User: The target is a DUF4348 domain-containing protein from Porphyromonas.

Target sequence: MRHFLFFGLFLSILFAACNKNNVEEFDLFMKQFNEDLSFQKSRVIFPLKYEGYDIETDSLMLQEIPEEEWEEVDLSWDPSYKTRETDAYDREIIERKDTTIVHFQGVNNGINLEAVFVCKEGKWFLLHLSDRSM

Starting nanobody, numbered sequentially along the chain: QVQLVESGGGLVQAGGSLRLSCAASGFTFGIYAMHWYRQAPGKEREWVAAIRSGSGITHYADSVKGRFTISRDNAKNTVYLQMNSLKPEDTAVYYCNVLVKPGYFRYEDYWGQGTQVTVSA

Predicted structure:
């Protein structure tokens, strides 16, 4: 009995998946992101999703920031930020396969900020900023 | 320059009342939430109450709910804390606070010099 073996040469188009072996280190990315402002802008997904309270309604509102309205951010943190006299906050980083969440929680103040990064083709990009500060 | 000045503190017997005021200047008062904090001797500063700018929605720490009321008068650039049914554990320096937002993810944290509240048994 002759078996018809369809050897389709599967040219597997391997998209650069985001995993430990194929992605830039998040800590090194964040350092460059905070230190090089043109690099920062190049790593934002526009329109940027921005969540914040609307002044008039006091409701949490999702907005979209187009590239032409981009303003630089500073997401840097070191342990001195936790104990400084004013604007003290702690940082929590939650890492998942394709997503990293950076959360800043005020120490004895109302700061509550979140930045969501997604991995695309081995590179980190800012997708979403949330400001729930009181 | 931002300035917050608290007043209205003093000595009061347990069960009594006080009204604190915080006069604010140097920023656009009407668009920022305002806060009260307190610090008892030897303890860390703790949050007491907040009032939002537009809606006027108020929030309170569990330890003061039902006894304290925060309010604001945007025409006078002033925030108030009405403190009723005072207890000795309410004894602290009370501070007015604002987080001014000059940009998207930028905050400047300002404090008054505080006003002493002492509740005697």
């Amino acid at each position: 009995m002759r078996h018809f073996l369809f050897f389709g040469l599967f040219l597997s188009i391997l998209f650069a998946a985001c995993n430990k072996n194929n992605v830039e280190e998040f800590d090194l990315f964040m350092k460059q992101f905070n230190e090089d402002l043109s690099f920062q802008k190049s790593r934002v997904i526009f329109p940027l999703k921005y969540e914040g309270y609307d002044i008039e309604t006091d409701s949490l509102m999702l907005q979209e920031i187009p590239e032409e309205e981009w303003e630089e951010v500073d997401l840097s943190w070191d342990p001195s930020y936790k104990t400084r006299e004013t604007d003290a906050y702690d940082r929590e980083i939650i890492e998942r396969k394709d997503t990293t969440i950076v959360h800043f929680q005020g120490v004895n103040n109302g700061i509550n900020l979140e930045a969501v990064f997604v991995c695309k083709e081995g590179k980190w990009f800012l997708l979403h900023l949330s400001d729930r500060s009181m | 320059q931002v300035q917050l000045v608290e007043s209205g503190g003093g000595l009061v017997q347990a069960g009594g009342s006080l009204r604190l005021s915080c006069a604010a200047s140097g920023f656009t008062f009407g668009i920022y939430a305002m806060h009260w904090y307190r610090q008892a001797p030897g303890k860390e500063r703790e949050w007491v109450a907040a009032i939002r700018s537009g809606s006027g929605i108020t929030h309170y720490a569990d330890s003061v709910k039902g006894r304290f009321t925060i309010s604001r008068d945007n025409a006078k650039n002033t925030v108030y804390l009405q403190m009723n049914s005072l207890k000795p554990e309410d004894t602290a320096v009370y501070y007015c606070n604002v987080l001014v937002k000059p940009g998207y993810f930028r905050y400047e944290d300002y404090w008054g010099q505080g006003t002493q509240v002492t509740v005697s048994a």

Model: All structures and outcomes here are computed predictions, plausible but untested by experiment.

User: I only have budget for variants that improve binding. Does Tyr104→Asp + Glu108→Gly, in the binder's CDR3, qualify?

Model: The starting design has no reliable pose, so the old residues' partners are unknown. The pair doesn't qualify; predicted binding goes down. The variant also lacks a dependable pose, leaving the cause unclear.

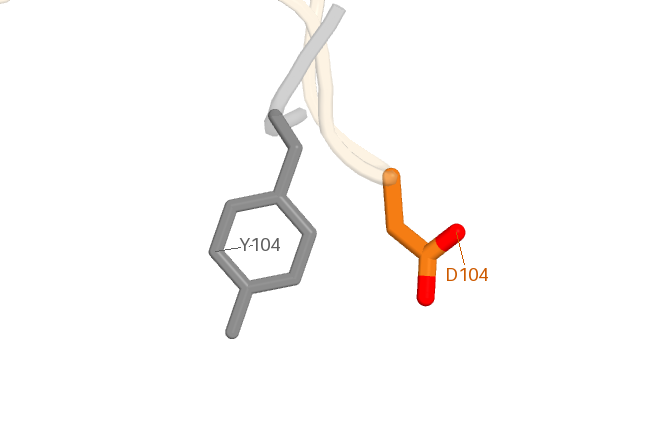
Tyr104→Asp, with no target residue near enough to draw; close-ups show old side chains gray, new ones orange and target residues blue. Throughout, dashed lines are the polar contacts of just the one model drawn; the text goes by what most predictions agree on, which may be fewer bonds.

User: True or false: with Tyr107→Arg + Glu108→Asp, also in CDR3, the binder no longer binds as well as the current lead.

Model: Again, the old contacts are unknown. True, it is predicted to bind less well. No convincing pose emerges to explain why.

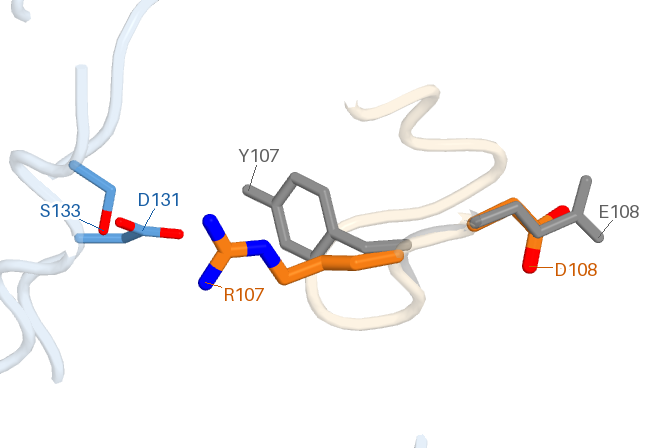
Tyr107→Arg + Glu108→Asp near the target's Asp131 and Ser133.

User: I'm worried Tyr104→Leu might wreck binding. Should I be?

Model: This tyrosine has no established partner. No, the edit should enhance predicted binding, and it carries forward. A credible pose appears: leucine rests against the target's Tyr50, Trp70 and Val73, and its backbone hydrogen-bonds to Glu71. That oily patch probably suits a compact hydrophobic side chain.

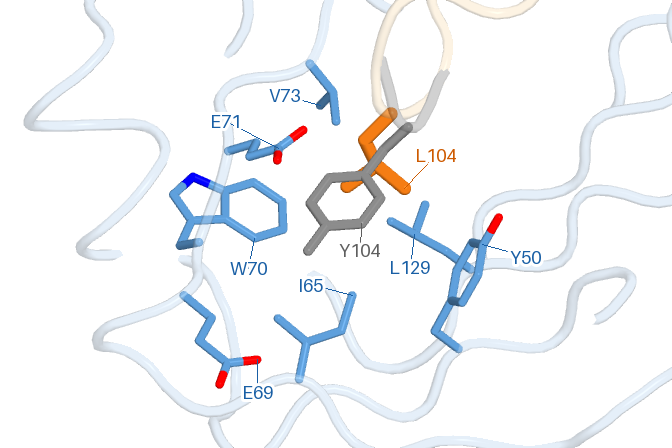
Tyr104→Leu among the target's Tyr50, Trp70, Glu71 and Val73.

User: Is Tyr107→Glu worth my budget?

Model: The tyrosine lies against the target's Ile111, Leu113, Asp131 and Ser133, hydrogen-bonding to the last two. It isn't; predicted binding falls sharply. The pose becomes unreliable, probably because glutamate removes the ring's packing and brings negative charge toward Asp131.

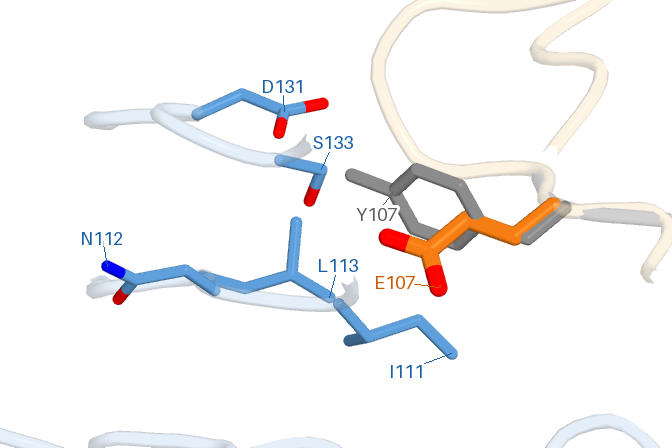
Tyr107→Glu beside the target's Ile111, Leu113, Asp131 and Ser133.

User: True or false: Ser53→Lys + Gly54→Leu, in CDR2, weakens binding.

Model: Both old residues only graze the target's Asp58. True, predicted binding is far weaker. No trustworthy pose remains. Larger side chains may crowd this turn, but neither edit can be singled out.

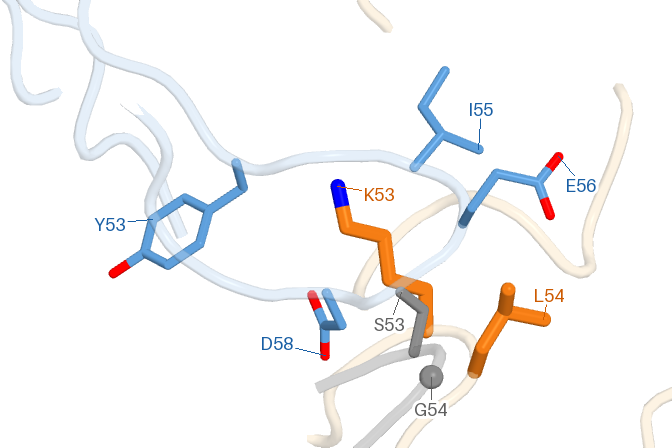
Ser53→Lys + Gly54→Leu near the target's Tyr53, Ile55 and Asp58.

User: Should I worry about Leu99→Asn + Gly103→Arg in CDR3?

Model: Leu99 sits against the target's Gly110 and Ile111, while Gly103 brushes Glu71. Yes, binding is predicted to worsen greatly. The pose turns uncertain. Polar asparagine may suit leucine's hydrophobic spot poorly, though arginine could contribute.

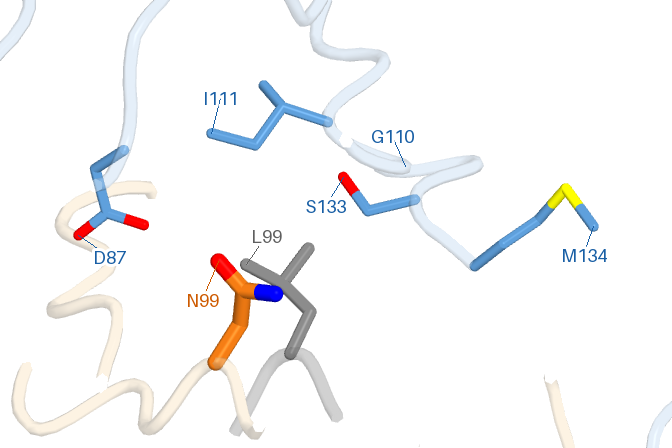
Leu99→Asn near the target's Gly110, Ile111 and Met134.

User: Does Ser53→Pro + Ser55→Thr, in CDR2, qualify for my budget?

Model: Ser53 skims the target's Asp58, which Ser55 hydrogen-bonds through both backbone and side chain. It qualifies; predicted binding goes up, making this the current lead. Threonine keeps those bonds, proline presses against Asp58, and the binder's Gly54 adds a backbone hydrogen bond to it. Together, the edits may shape the turn around that carboxylate.

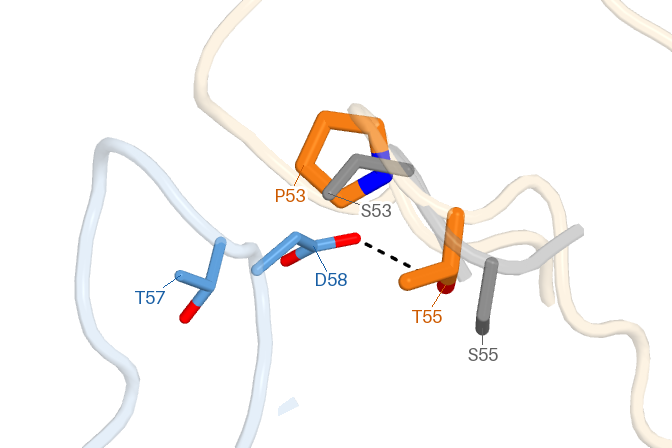
Ser53→Pro + Ser55→Thr beside the target's Thr57 and Asp58.

User: True or false: Glu108→Arg leaves the binder worse off.

Model: The glutamate has no lasting target contact. False; it is predicted to bind better, so arginine stays. Its backbone hydrogen-bonds to the target's Asp87, and the binder's Ala33 and Leu99 pick up the target's Met134. Reversing the charge plausibly helps near this acidic surface.

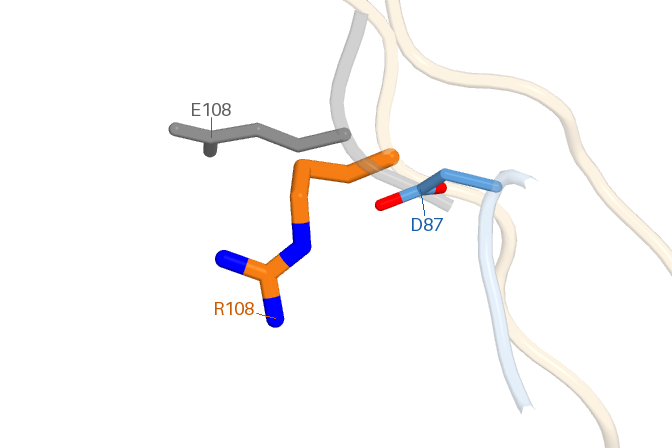
Glu108→Arg beside the target's Asp87.

User: Might Ala33→Pro + Gly103→Lys wreck binding?

Model: Ala33, in CDR1, touches the target's Met134; Gly103 now has no regular partner. Yes, predicted binding is much worse. Proline keeps Met134 and lysine grazes the target's Glu72, but the binder's Leu99 loses Met134 and its Tyr107 loses the Ser133 hydrogen bond. Other contacts form, so the large drop is hard to explain.

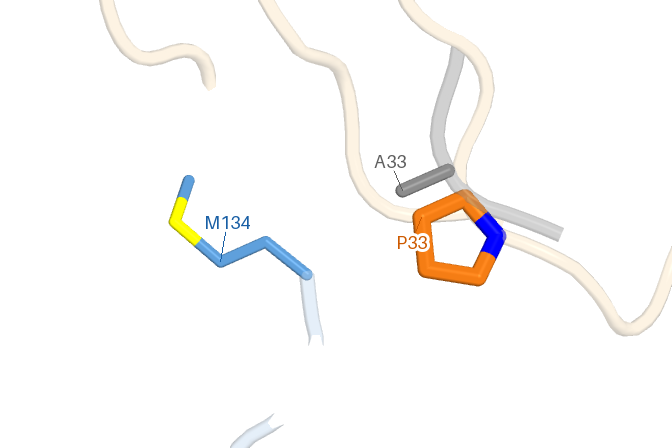
Ala33→Pro beside the target's Met134.

User: Should I spend on Gly54→Val + Arg106→Leu?

Model: Gly54's backbone bonds to the target's Asp58; Arg106, in CDR3, holds nothing consistently. No, predicted binding goes down. Valine keeps the bond and adds packing on Asp58, while leucine finds no partner. The contacts offer no clear cause.

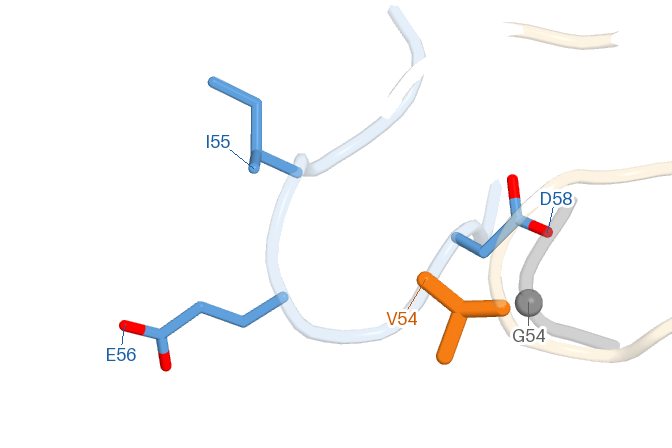
Gly54→Val near the target's Ile55, Glu56 and Asp58.

User: True or false: with Gly54→Val alone, the binder falls behind the current lead.

Model: Glycine again supplies its backbone bond to the target's Asp58. True, it is predicted to bind less well. Valine retains that bond and leans on Asp58, but the binder's Ala33 and Leu99 both lose the target's Met134. In this design, valine may shift the overall fit.

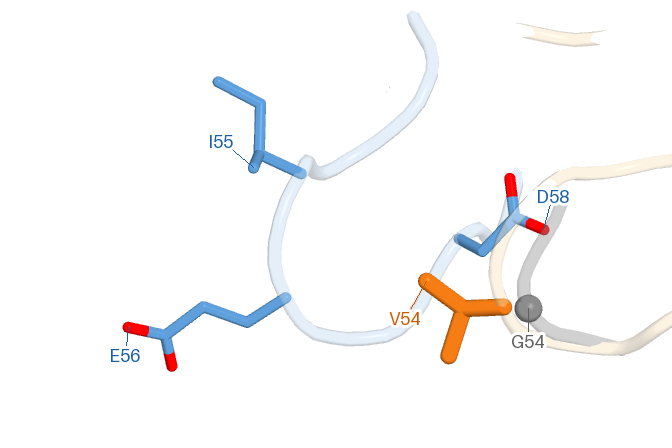
Gly54→Val alongside the target's Ile55, Glu56 and Asp58.

User: Is Arg52→Met, in CDR2, cause for concern?

Model: Arginine contacts the target's Tyr53, Asp58 and Met134, forming a salt bridge with Asp58. Yes, binding is predicted to worsen. Methionine still reaches Asp58 and Met134, but loses Tyr53 and the salt bridge, suggesting that the positive charge matters.

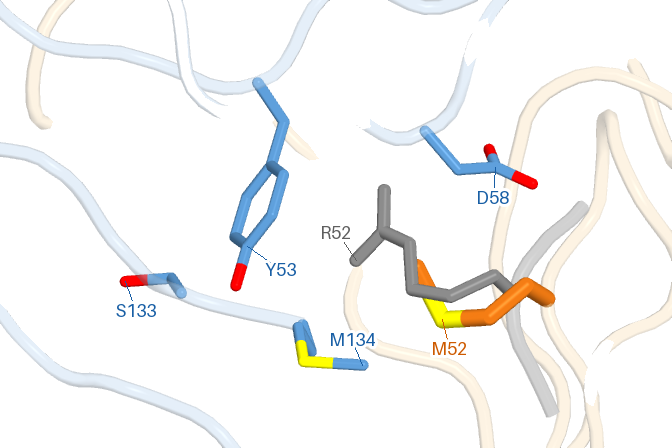
Arg52→Met among the target's Tyr53, Asp58 and Met134.

User: Does Leu99→Phe earn a place in my budget?

Model: Leucine nestles against the target's Gly110, Ile111 and Met134. It doesn't; predicted binding drops steeply. Phenylalanine only brushes the target's Asp87 and Ile111, and the binder's Tyr37 loses its hydrogen bond to the target's Asn109 backbone. The ring is probably too bulky, so hydrophobicity alone seems insufficient.

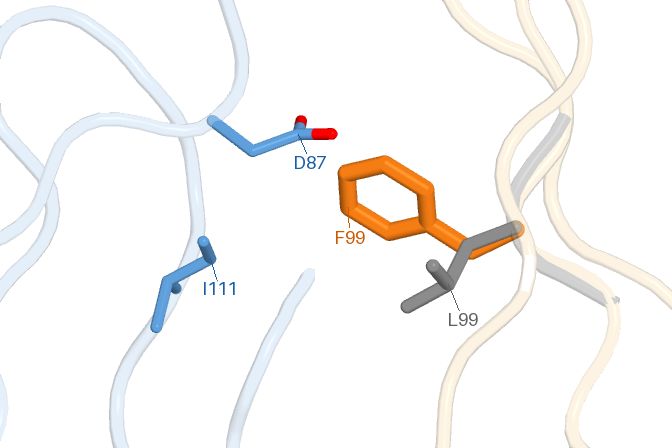
Leu99→Phe near the target's Asp87 and Ile111.

User: True or false: Arg52→Tyr reduces binding.

Model: This arginine pairs with the target's Asp58 and touches Tyr53 and Met134. True, predicted binding is far poorer. No reliable pose survives. Like methionine, tyrosine cannot form the salt bridge, and its rigid ring may fit even less well.

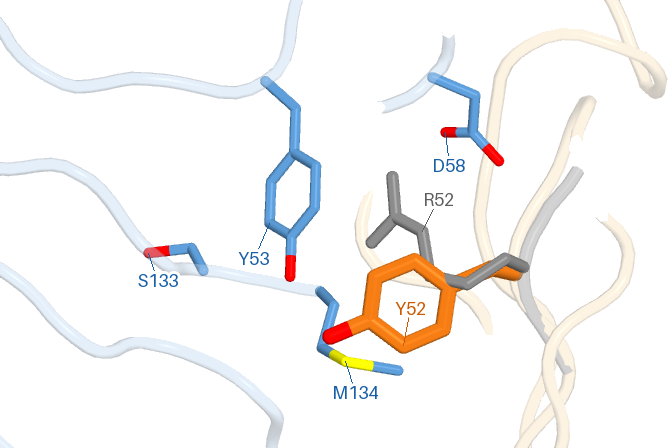
Arg52→Tyr among the target's Tyr53, Asp58 and Met134.

User: I'm worried about Pro102→Leu + Gly103→Lys in CDR3. Should I be?

Model: Neither old residue keeps a target contact. No, predicted binding improves, and both edits join the current lead. Leucine has no steady partner and lysine just reaches the target's Glu72. However, the binder's Leu104 gains the target's Leu129, and its Phe105 gains Glu114 and Ser130. The pair may reseat the loop, despite losing hydrogen bonds to the target's Ser133 and Asp87.

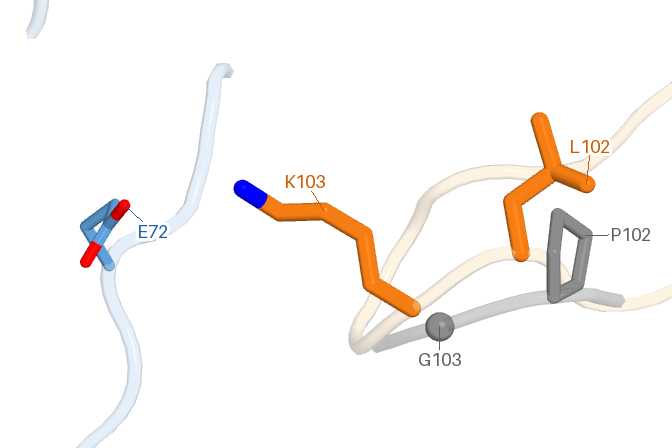
Pro102→Leu + Gly103→Lys near the target's Glu72.

User: On this current lead, does Gly54→Val qualify for my budget?

Model: Glycine still bonds through its backbone to the target's Asp58. It doesn't; predicted binding is about flat, so glycine stays. Valine keeps the bond and adds packing, this time without disturbing other contacts. Its effect apparently depends on the rest of the binder.

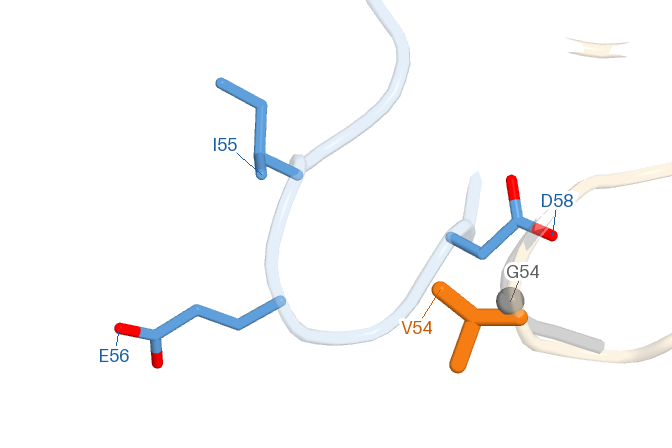
Gly54→Val next to the target's Ile55, Glu56 and Asp58.

User: True or false: Ala33→Pro by itself makes the current lead bind less well.

Model: Alanine rests on the target's Met134. False; predicted binding is about the same, and alanine is retained. Proline keeps that contact. The binder's Arg108 gains a salt bridge to the target's Asp87 while its Lys101 loses one to Asp131, perhaps an even trade. Lys103 is present here too, so the earlier loss with that pairing seems to depend on context.

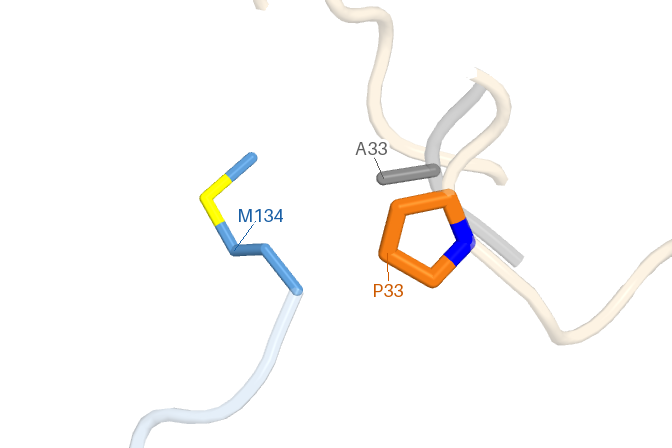
Ala33→Pro against the target's Met134.

User: Which design is best overall, and what does this target want?

Model: The best combines Ser53→Pro + Ser55→Thr + Pro102→Leu + Gly103→Lys + Tyr104→Leu + Glu108→Arg. It has a confidently modelled interface and is predicted to bind far better than the start.

Its sequence: QVQLVESGGGLVQAGGSLRLSCAASGFTFGIYAMHWYRQAPGKEREWVAAIRPGTGITHYADSVKGRFTISRDNAKNTVYLQMNSLKPEDTAVYYCNVLVKLKLFRYRDYWGQGTQVTVSA

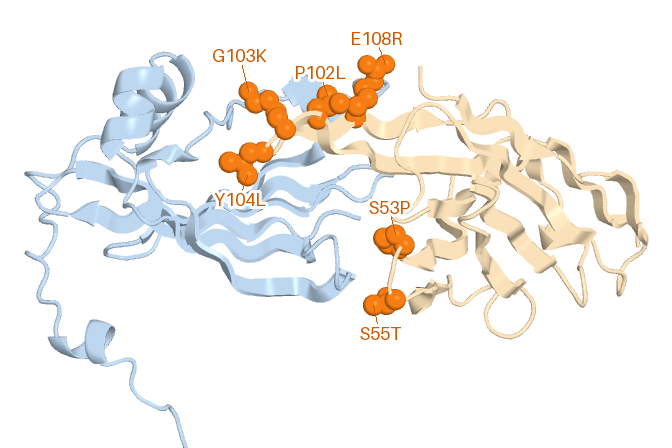
The whole final complex, with the target pale blue, the binder pale orange and side chains differing from the start as orange spheres.

In CDR3, the predictions favor hydrophobic side chains of the right size: Leu99 against the target's Gly110, Ile111 and Met134, and Leu104 against its Tyr50, Val73 and Leu129. The binder's Phe105, never varied, extends that patch. Position 107 favors tyrosine, whose ring covers the target's Ile111 while it hydrogen-bonds to Asp131.

The target's acidic residues invite positive partners. The binder's Arg52 and Lys101 pair with the target's Asp58 and Asp131, and arginine outperforms glutamate at binder position 108. In CDR2, the Pro53, Gly54 and Thr55 turn cradles the target's Asp58. The binder's Leu102 and Lys103 are supported only as a pair.

The predictions argue against uncharged replacements at binder position 52, an aromatic ring at 99 and negative charge at 107. Larger side chains at 54 and proline at 33 bring no predicted gain.